Changing a minibinder against a Herbiconiux tail assembly chaperone

The target was a tail assembly chaperone from Herbiconiux, possibly one domain of it: MTSPIDDFDAILDAAESAERAPVELEVALGDQVVTFEFIPMDGLEYSDLVATHPPRPTAQTDAGVGFNSHAAVRDLPVKYIRRVVDGERREITQEQWDRAFSRFLGRDVELAATCLWGVNFYTPNARVQQLKKA

The starting 65-residue minibinder was: SDNSEALKILQIIFQKLVGRPGVEDSPEAKEILKKFLKLIEEDDDADPEAYIDLFHEAIKFLQKN

Co-folded model of the target and the binder:
Amino acid sequence: MTSPIDDFDAILDAAESAERAPVELEVALGDQVVTFEFIPMDGLEYSDLVATHPPRPTAQTDAGVGFNSHAAVRDLPVKYIRRVVDGERREITQEQWDRAFSRFLGRDVELAATCLWGVNFYTPNARVQQLKKA
Amino acid sequence: SDNSEALKILQIIFQKLVGRPGVEDSPEAKEILKKFLKLIEEDDDADPEAYIDLFHEAIKFLQKN
């Protein structure tokens, strides 16, 4: 018995209503711990962000992830970054991100870049296999 | 597999960021590194949810150390 007709519209409706799984990162800014939330990007926007930040020849991390993730996360559109304050998500402006990022230490930059790559590449790779095995 | 290659990249980043006295020898760091090695060895047999869980665990550990 073949499967019934596939309902692609129902699949799309469910996908459109699903929240994208983000990652949180705590950064020390002055004497405060600020929590940022990185949201998976629309795929074409991520692809364009990657394409406009080519890997640096001497950077080992860039060779691994395939782009200059440090510069890319600095230039991340702020609709994909939120602050988390007492469990509430708050939008930030590009000016606020630029100012916050200017205070990041090298370690903060590494972690933010890892979050960008993680939610847009690492986690989605695993999720396809997760769904296949379900 | 594609998951194992991405995992190896994450492992390199993790080892770079924990490579300092007091952190790299901690039981928690060693436990996370064991999870990386286990998943790499299991490759396509590994539970994909474990890859996702390990990413979040690694980020949480790194941000506090």
């Amino acid at each position: 018995m073949t499967s019934p007709i596939d309902d692609f519209d129902a699949i799309l409706d469910a996908a459109e209503s699903a929240e994208r799984a983000p990652v949180e990162l705590e950064v020390a800014l002055g004497d405060q711990v600020v929590t940022f939330e990185f949201i998976p990007m629309d795929g074409l926007e991520y692809s364009d962000l990657v394409a406009t930040h080519p890997p640096r020849p001497t950077a080992q991390t860039d060779a691994g992830v395939g782009f200059n993730s440090h510069a890319a996360v600095r230039d991340l559109p702020v609709k994909y970054i939120r602050r988390v304050v007492d469990g509430e998500r708050r939008e930030i402006t590009q000016e606020q991100w630029d100012r916050a990022f200017s205070r990041f230490l090298g370690r903060d930059v590494e972690l933010a870049a890892t979050c960008l790559w993680g939610v847009n590449f690492y986690t989605p790779n695993a999720r396809v296999q997760q769904l296949k095995k379900a | 597999s594609d998951n194992s290659e991405a995992l190896k990249i994450l492992q390199i980043i993790f080892q770079k960021l924990v490579g300092r006295p007091g952190v790299e020898d901690s039981p928690e760091a060693k436990e996370i590194l064991k999870k990386f090695l286990k998943l790499i060895e299991e490759d396509d047999d590994a539970d994909p949810e474990a890859y996702i869980d390990l990413f979040h665990e690694a980020i949480k550990f790194l941000q506090k150390n």

All structures and binding changes here came from a prediction model's assessment of each variant, and none was measured.

1. A6N+I9T+Q63N was predicted to enhance affinity over the starting design. In the binder's first helix, N6 added target F121 to alanine's contacts with target W117 and Y122, while T9 stayed against target G64 and W117. In the third helix, Q63 had hydrogen-bonded to the target backbone at E26; the shorter N63 also bonded at E24 and packed against L25. An amide suits a strand's exposed backbone, though no single change could be credited. This variant became the template, the base for further changes.

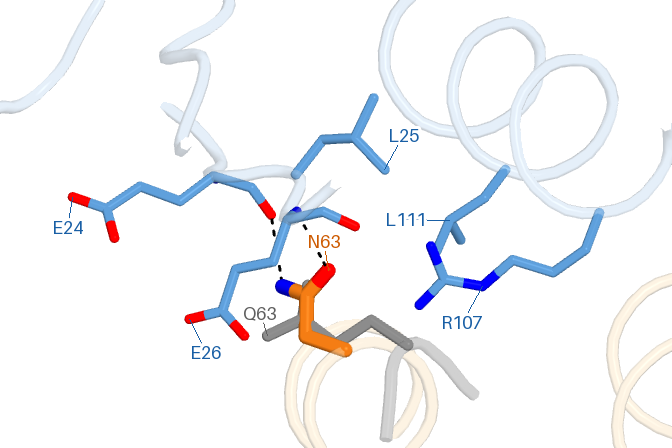
Q63N near target E24, L25 and E26, with the old side chain gray, the new one orange and target residues blue. Here and below, any dashes link polar atoms that lie close in one sampled model; the text counts only contacts that most of the models share.

2. The predicted outcome of N6R+D44M+Y51W was a large loss of binding, so the template stayed. R6 kept asparagine's aromatic neighbors, and W51 added contacts with target A126 and Q129. In a binder loop, however, M44 lost the backbone hydrogen bond that D44 had made to target K133. Removing an acid near that lysine may have hurt, as may the extra bulk at 6 and 51.

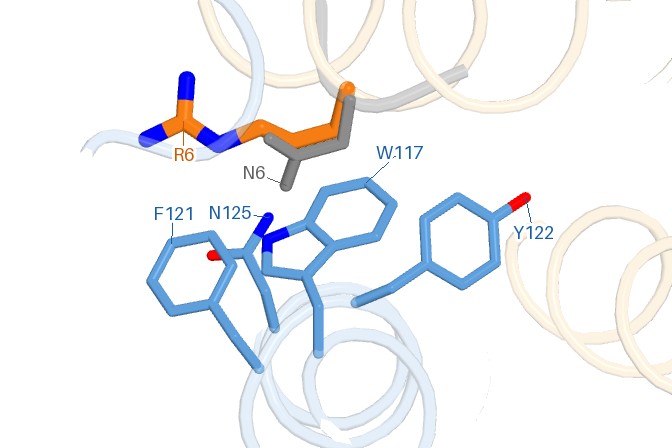
N6R beside target W117, F121 and Y122.

3. For L7R+L17K+D44E, the model forecast a steep drop in affinity. Position 7 still only grazed target Y122, and E44 kept the bond to target K133. Leucine 17, in the first helix, had rested on target R107 and E110; lysine lay against E110 and L111, while the binder's K16 lost its salt bridge to target E110. A positive charge may fit poorly so near the target's arginine and leucine. The variant was dropped.

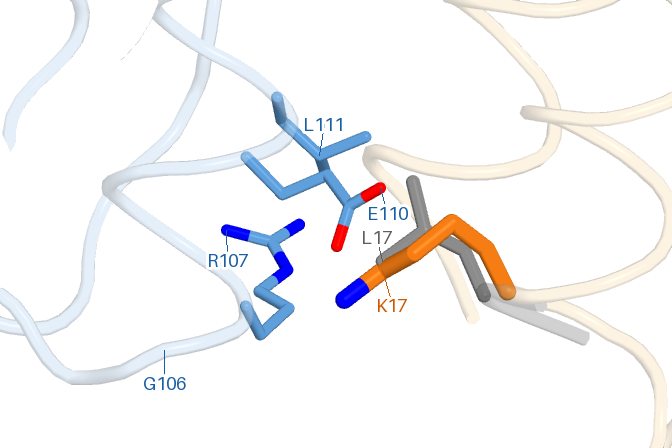
L17K among target R107, E110 and L111.

4. With R20M, the interface was predicted to bind far worse, and the template was kept. This binder loop arginine had no consistent contact with the target, yet with methionine the model could no longer place the binder reliably. The contacts did not explain the loss.

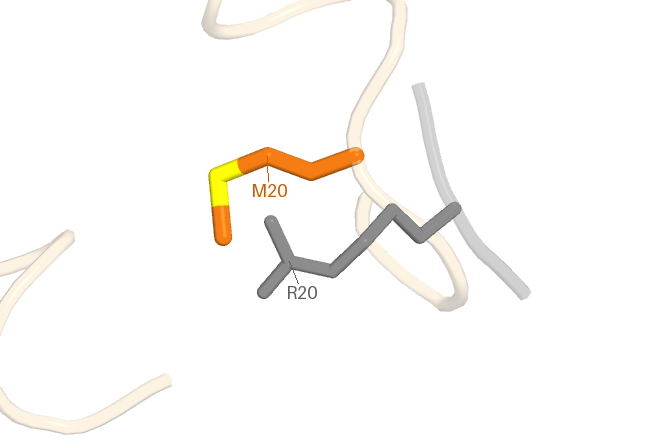
R20M laid onto the template's pose, with no target residue close enough to draw.

5. L17I+P48Y+I52L brought a sharp decline in predicted binding and was discarded. I17 traded target R107 for L111. In the third helix, P48 had packed against target Q129, Q130 and K133, but tyrosine reached only Q130. Likewise, I52 had covered target T123, A126 and R127, and leucine kept only T123. The original shapes seemed to fit this target helix more closely.

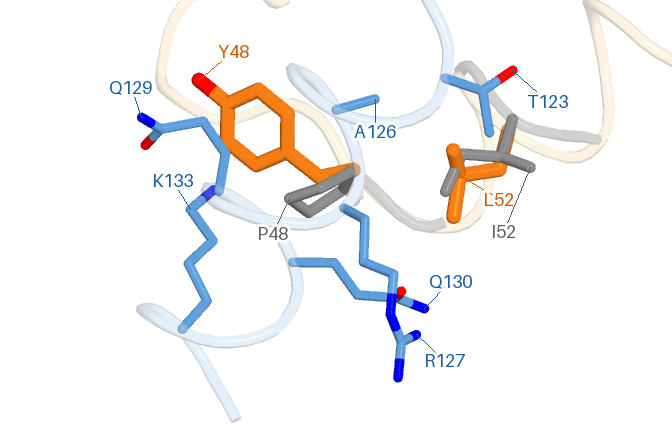
P48Y+I52L facing target T123, A126, R127, Q129, Q130 and K133.

6. L17I alone was predicted to reduce affinity greatly, leaving the template in place. Where leucine had lain against target R107 and E110, isoleucine left the model unsure of the whole binding arrangement. It branches closer to the backbone, which may have disturbed the helix or its packing. This change could therefore have accounted for the previous loss by itself.

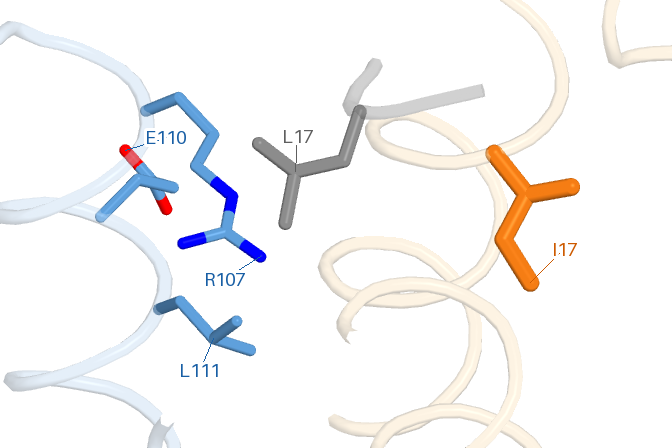
L17I laid onto the template's pose near target R107, E110 and L111.

7. The computed outcome of P48S+I52N was a heavy loss of binding, and it was not carried forward. No dependable complex emerged. Both changes put polar groups where nonpolar side chains had covered the target helix between T123 and K133, plausibly weakening that patch.

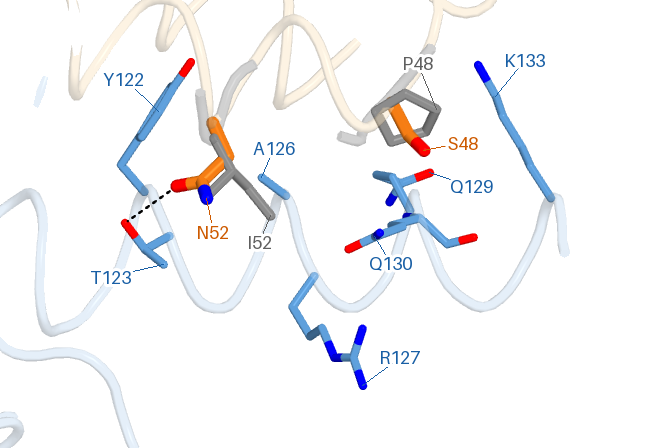
P48S+I52N opposite target T123, A126, R127, Q129, Q130 and K133.

8. For L7Y+K16A+Y51F, predicted affinity fell sharply, and the template stood. The binder's position became uncertain. L7 had been peripheral, and Y51 had bonded to target Y122 through its backbone, which phenylalanine retains. Alanine, though, could supply neither K16's hydrogen bond to target T61 nor its salt bridge to target E110, making it a plausible but unproven culprit.

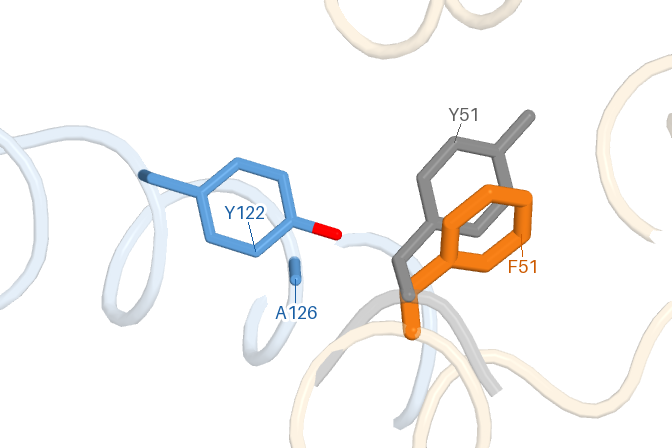
Y51F near target Y122 and A126.

9. With L10M, the modelled interface bound worse, so leucine stayed. L10, in the first helix, had packed against target Y122, and methionine reached target T114 and W117 as well. The wider contact did not explain the decline; perhaps a flexible chain filled this aromatic site less snugly.

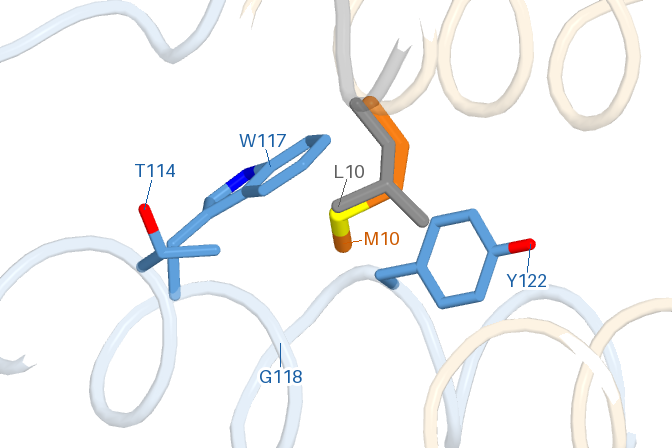
L10M beside target T114, W117 and Y122.

10. T9D+E49P led to a large decline in expected binding and was set aside. The model found no convincing way to dock it. T9 had sat against target G64 and W117, where a charge could be costly to bury. E49 had touched target Q130, and proline there could have strained the binder's third helix.

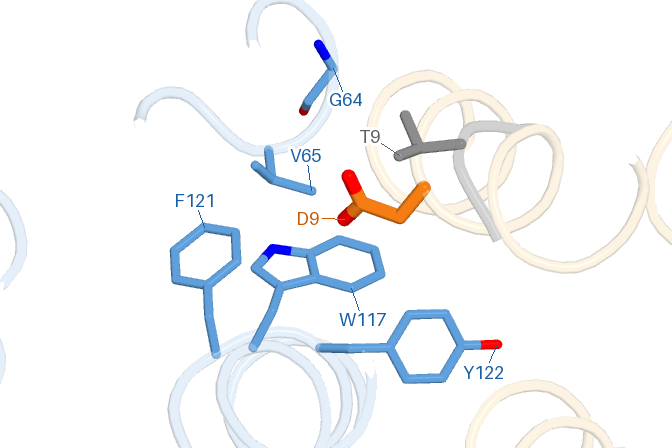
T9D laid onto the template's pose near target G64, V65 and W117.

11. N6I+L17K was predicted to weaken affinity severely, and the template was retained. I6 kept asparagine's aromatic contacts and added target N125, while K17 touched only target E110. As in variant 3, the binder's K16 lost its salt bridge, suggesting that neighboring lysines competed for the same glutamate.

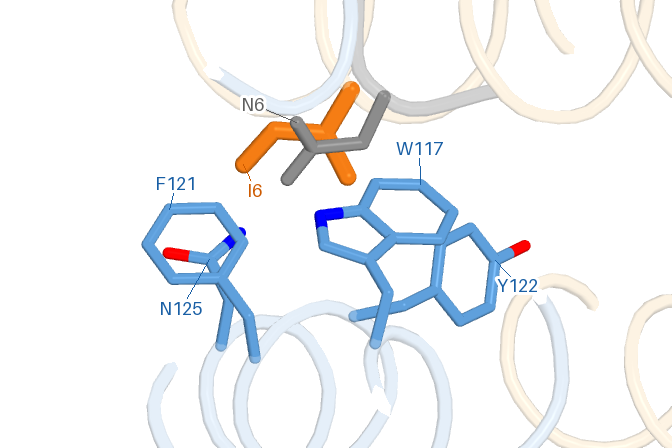
N6I among target W117, F121, Y122 and N125.

12. The predicted outcome of D2H+L62I was no real change in binding, so neither change was adopted. Near the binder's N-terminus, histidine merely brushed target N125, as aspartate had. Late in the third helix, I62 preserved leucine's packing on target L111 and its backbone hydrogen bond to target R107, a bond that needs no particular side chain.

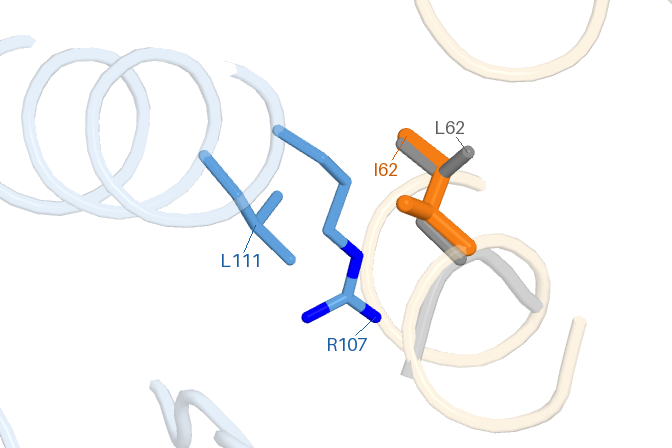
L62I next to target R107 and L111.

13. For Y51Q+L62V, the model predicted a gain of affinity, and this became the template. Q51 and V62 kept their backbone bonds to target Y122 and R107, respectively, and valine still touched target L111. Elsewhere, binder L10 gained target W117 and binder I59 gained target L111. The smaller side chains may have let the helices settle closer, although their separate effects were unknown.

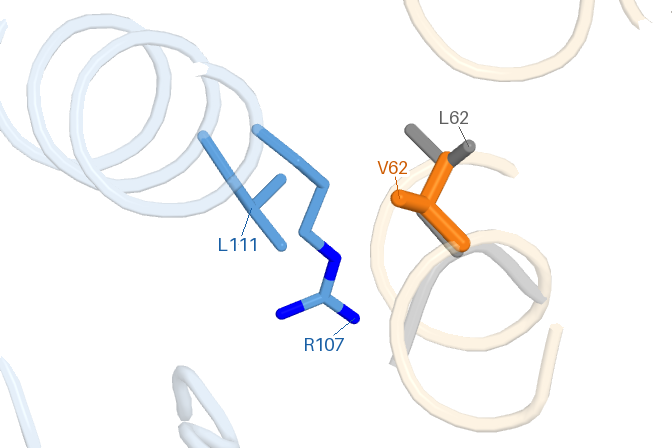
L62V next to target R107 and L111.

14. With E49V+F55I, the complex was predicted to bind much worse, so the template was unchanged. No trustworthy placement remained. E49 had only skimmed target Q130, whereas F55, midway along the third helix, had spanned target V23, G118 and Y122. Glycine leaves room for a broad ring, and isoleucine probably could not fill it, though this change was never tried alone.

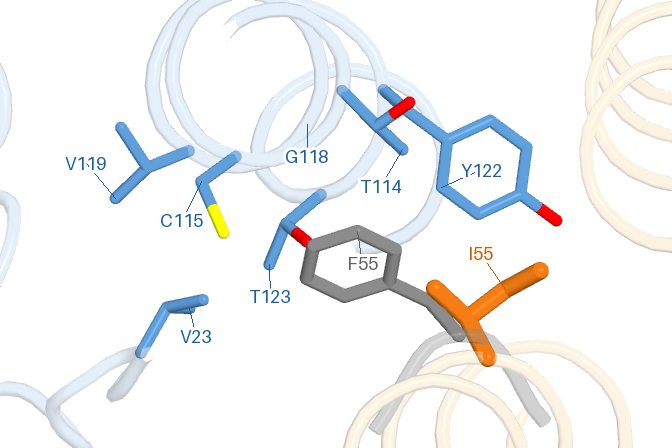
F55I facing target V23, G118 and Y122.

15. E31A+A58I+V62L left computed binding about the same and was not kept. Binder positions 31, in the second helix, and 58, in the third, made no lasting target contact before or after. Leucine at 62 reproduced valine's contacts with target R107 and L111, further suggesting tolerance there. Binder K16 lost its hydrogen bond to target T61 without an evident overall cost.

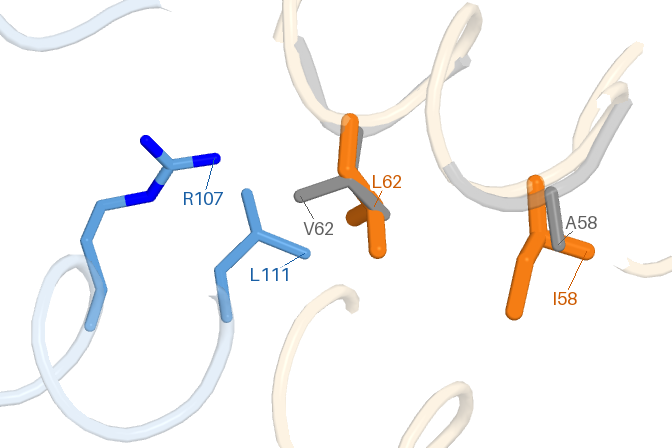
A58I+V62L with target R107 and L111.

16. N3T+L10V was predicted to reduce affinity, and the template stayed. N3 had hydrogen-bonded to target N125, but threonine only grazed target Q129. V10 still met target W117 and Y122, with less nonpolar surface to offer than leucine. Either the missing bond or looser packing could have been responsible.

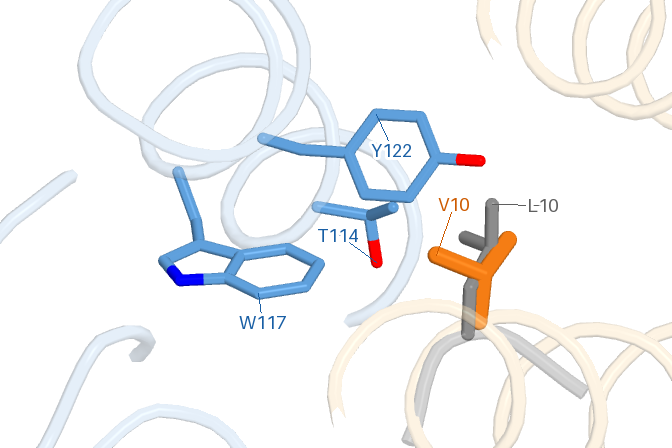
L10V beside target T114, W117 and Y122.

17. The predicted outcome of I13L was a gain in binding, and the change was kept. In the first helix, isoleucine had packed against target T61, E110 and T114. Leucine exchanged E110 for W117, probably a better match, since a hydrocarbon side chain pairs more naturally with tryptophan than with glutamate.

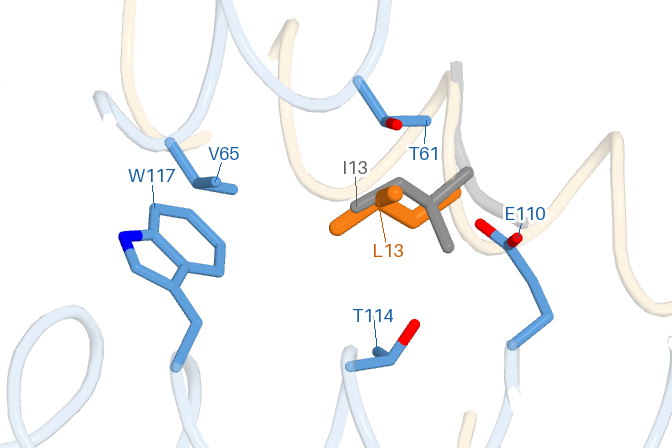
I13L among target T61, E110, T114 and W117.

Variant 17 was the best design, carrying A6N+I9T+I13L+Y51Q+L62V+Q63N. It had a confidently modelled interface and was predicted to bind far better than the starting design.

The final sequence was: SDNSENLKTLQILFQKLVGRPGVEDSPEAKEILKKFLKLIEEDDDADPEAQIDLFHEAIKFVNKN

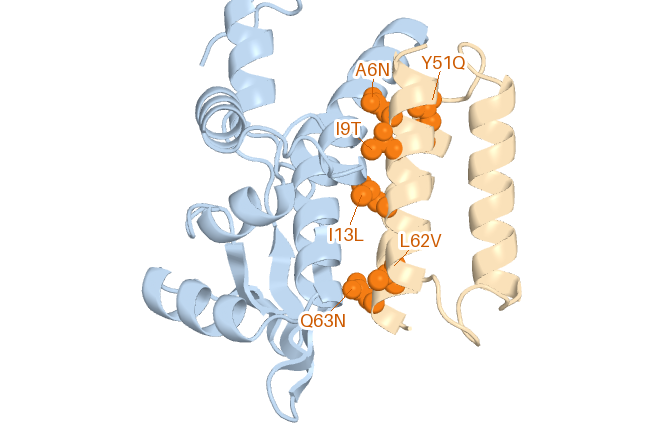
The final complex, with the target pale blue, the binder pale orange and side chains that differ from the start as orange spheres.

For this target, the predictions favored two binder helices with closely fitted side chains. The first wanted leucine at 10 against target W117 and Y122, at 13 against target T114 and W117, and at 17 against target E110 and L111. Small, neutral N6 and T9 lay beside target W117, and K16 was worth keeping near target T61.

In the third helix, the predictions favored retaining nonpolar P48 and I52 along the target helix from T123 to K133, aromatic F55 over target G118, and I59 against target V23, L111 and C115. N63 offered an amide to the target's strand backbone. Positions 51 and 62 bonded through their own backbones, with glutamine carried forward at 51 and valine, leucine or isoleucine apparently acceptable at 62.

The clearest changes to avoid were L17I, L10M and R20M, each of which lowered predicted binding alone. Lysine at 17, aspartate at 9, polar residues at 48 and 52, and removal of the ring at 55 were also suspect, though tested only in combination. Extra contacts did not reliably improve the predictions, and even a shifted branch in a side chain could help or harm.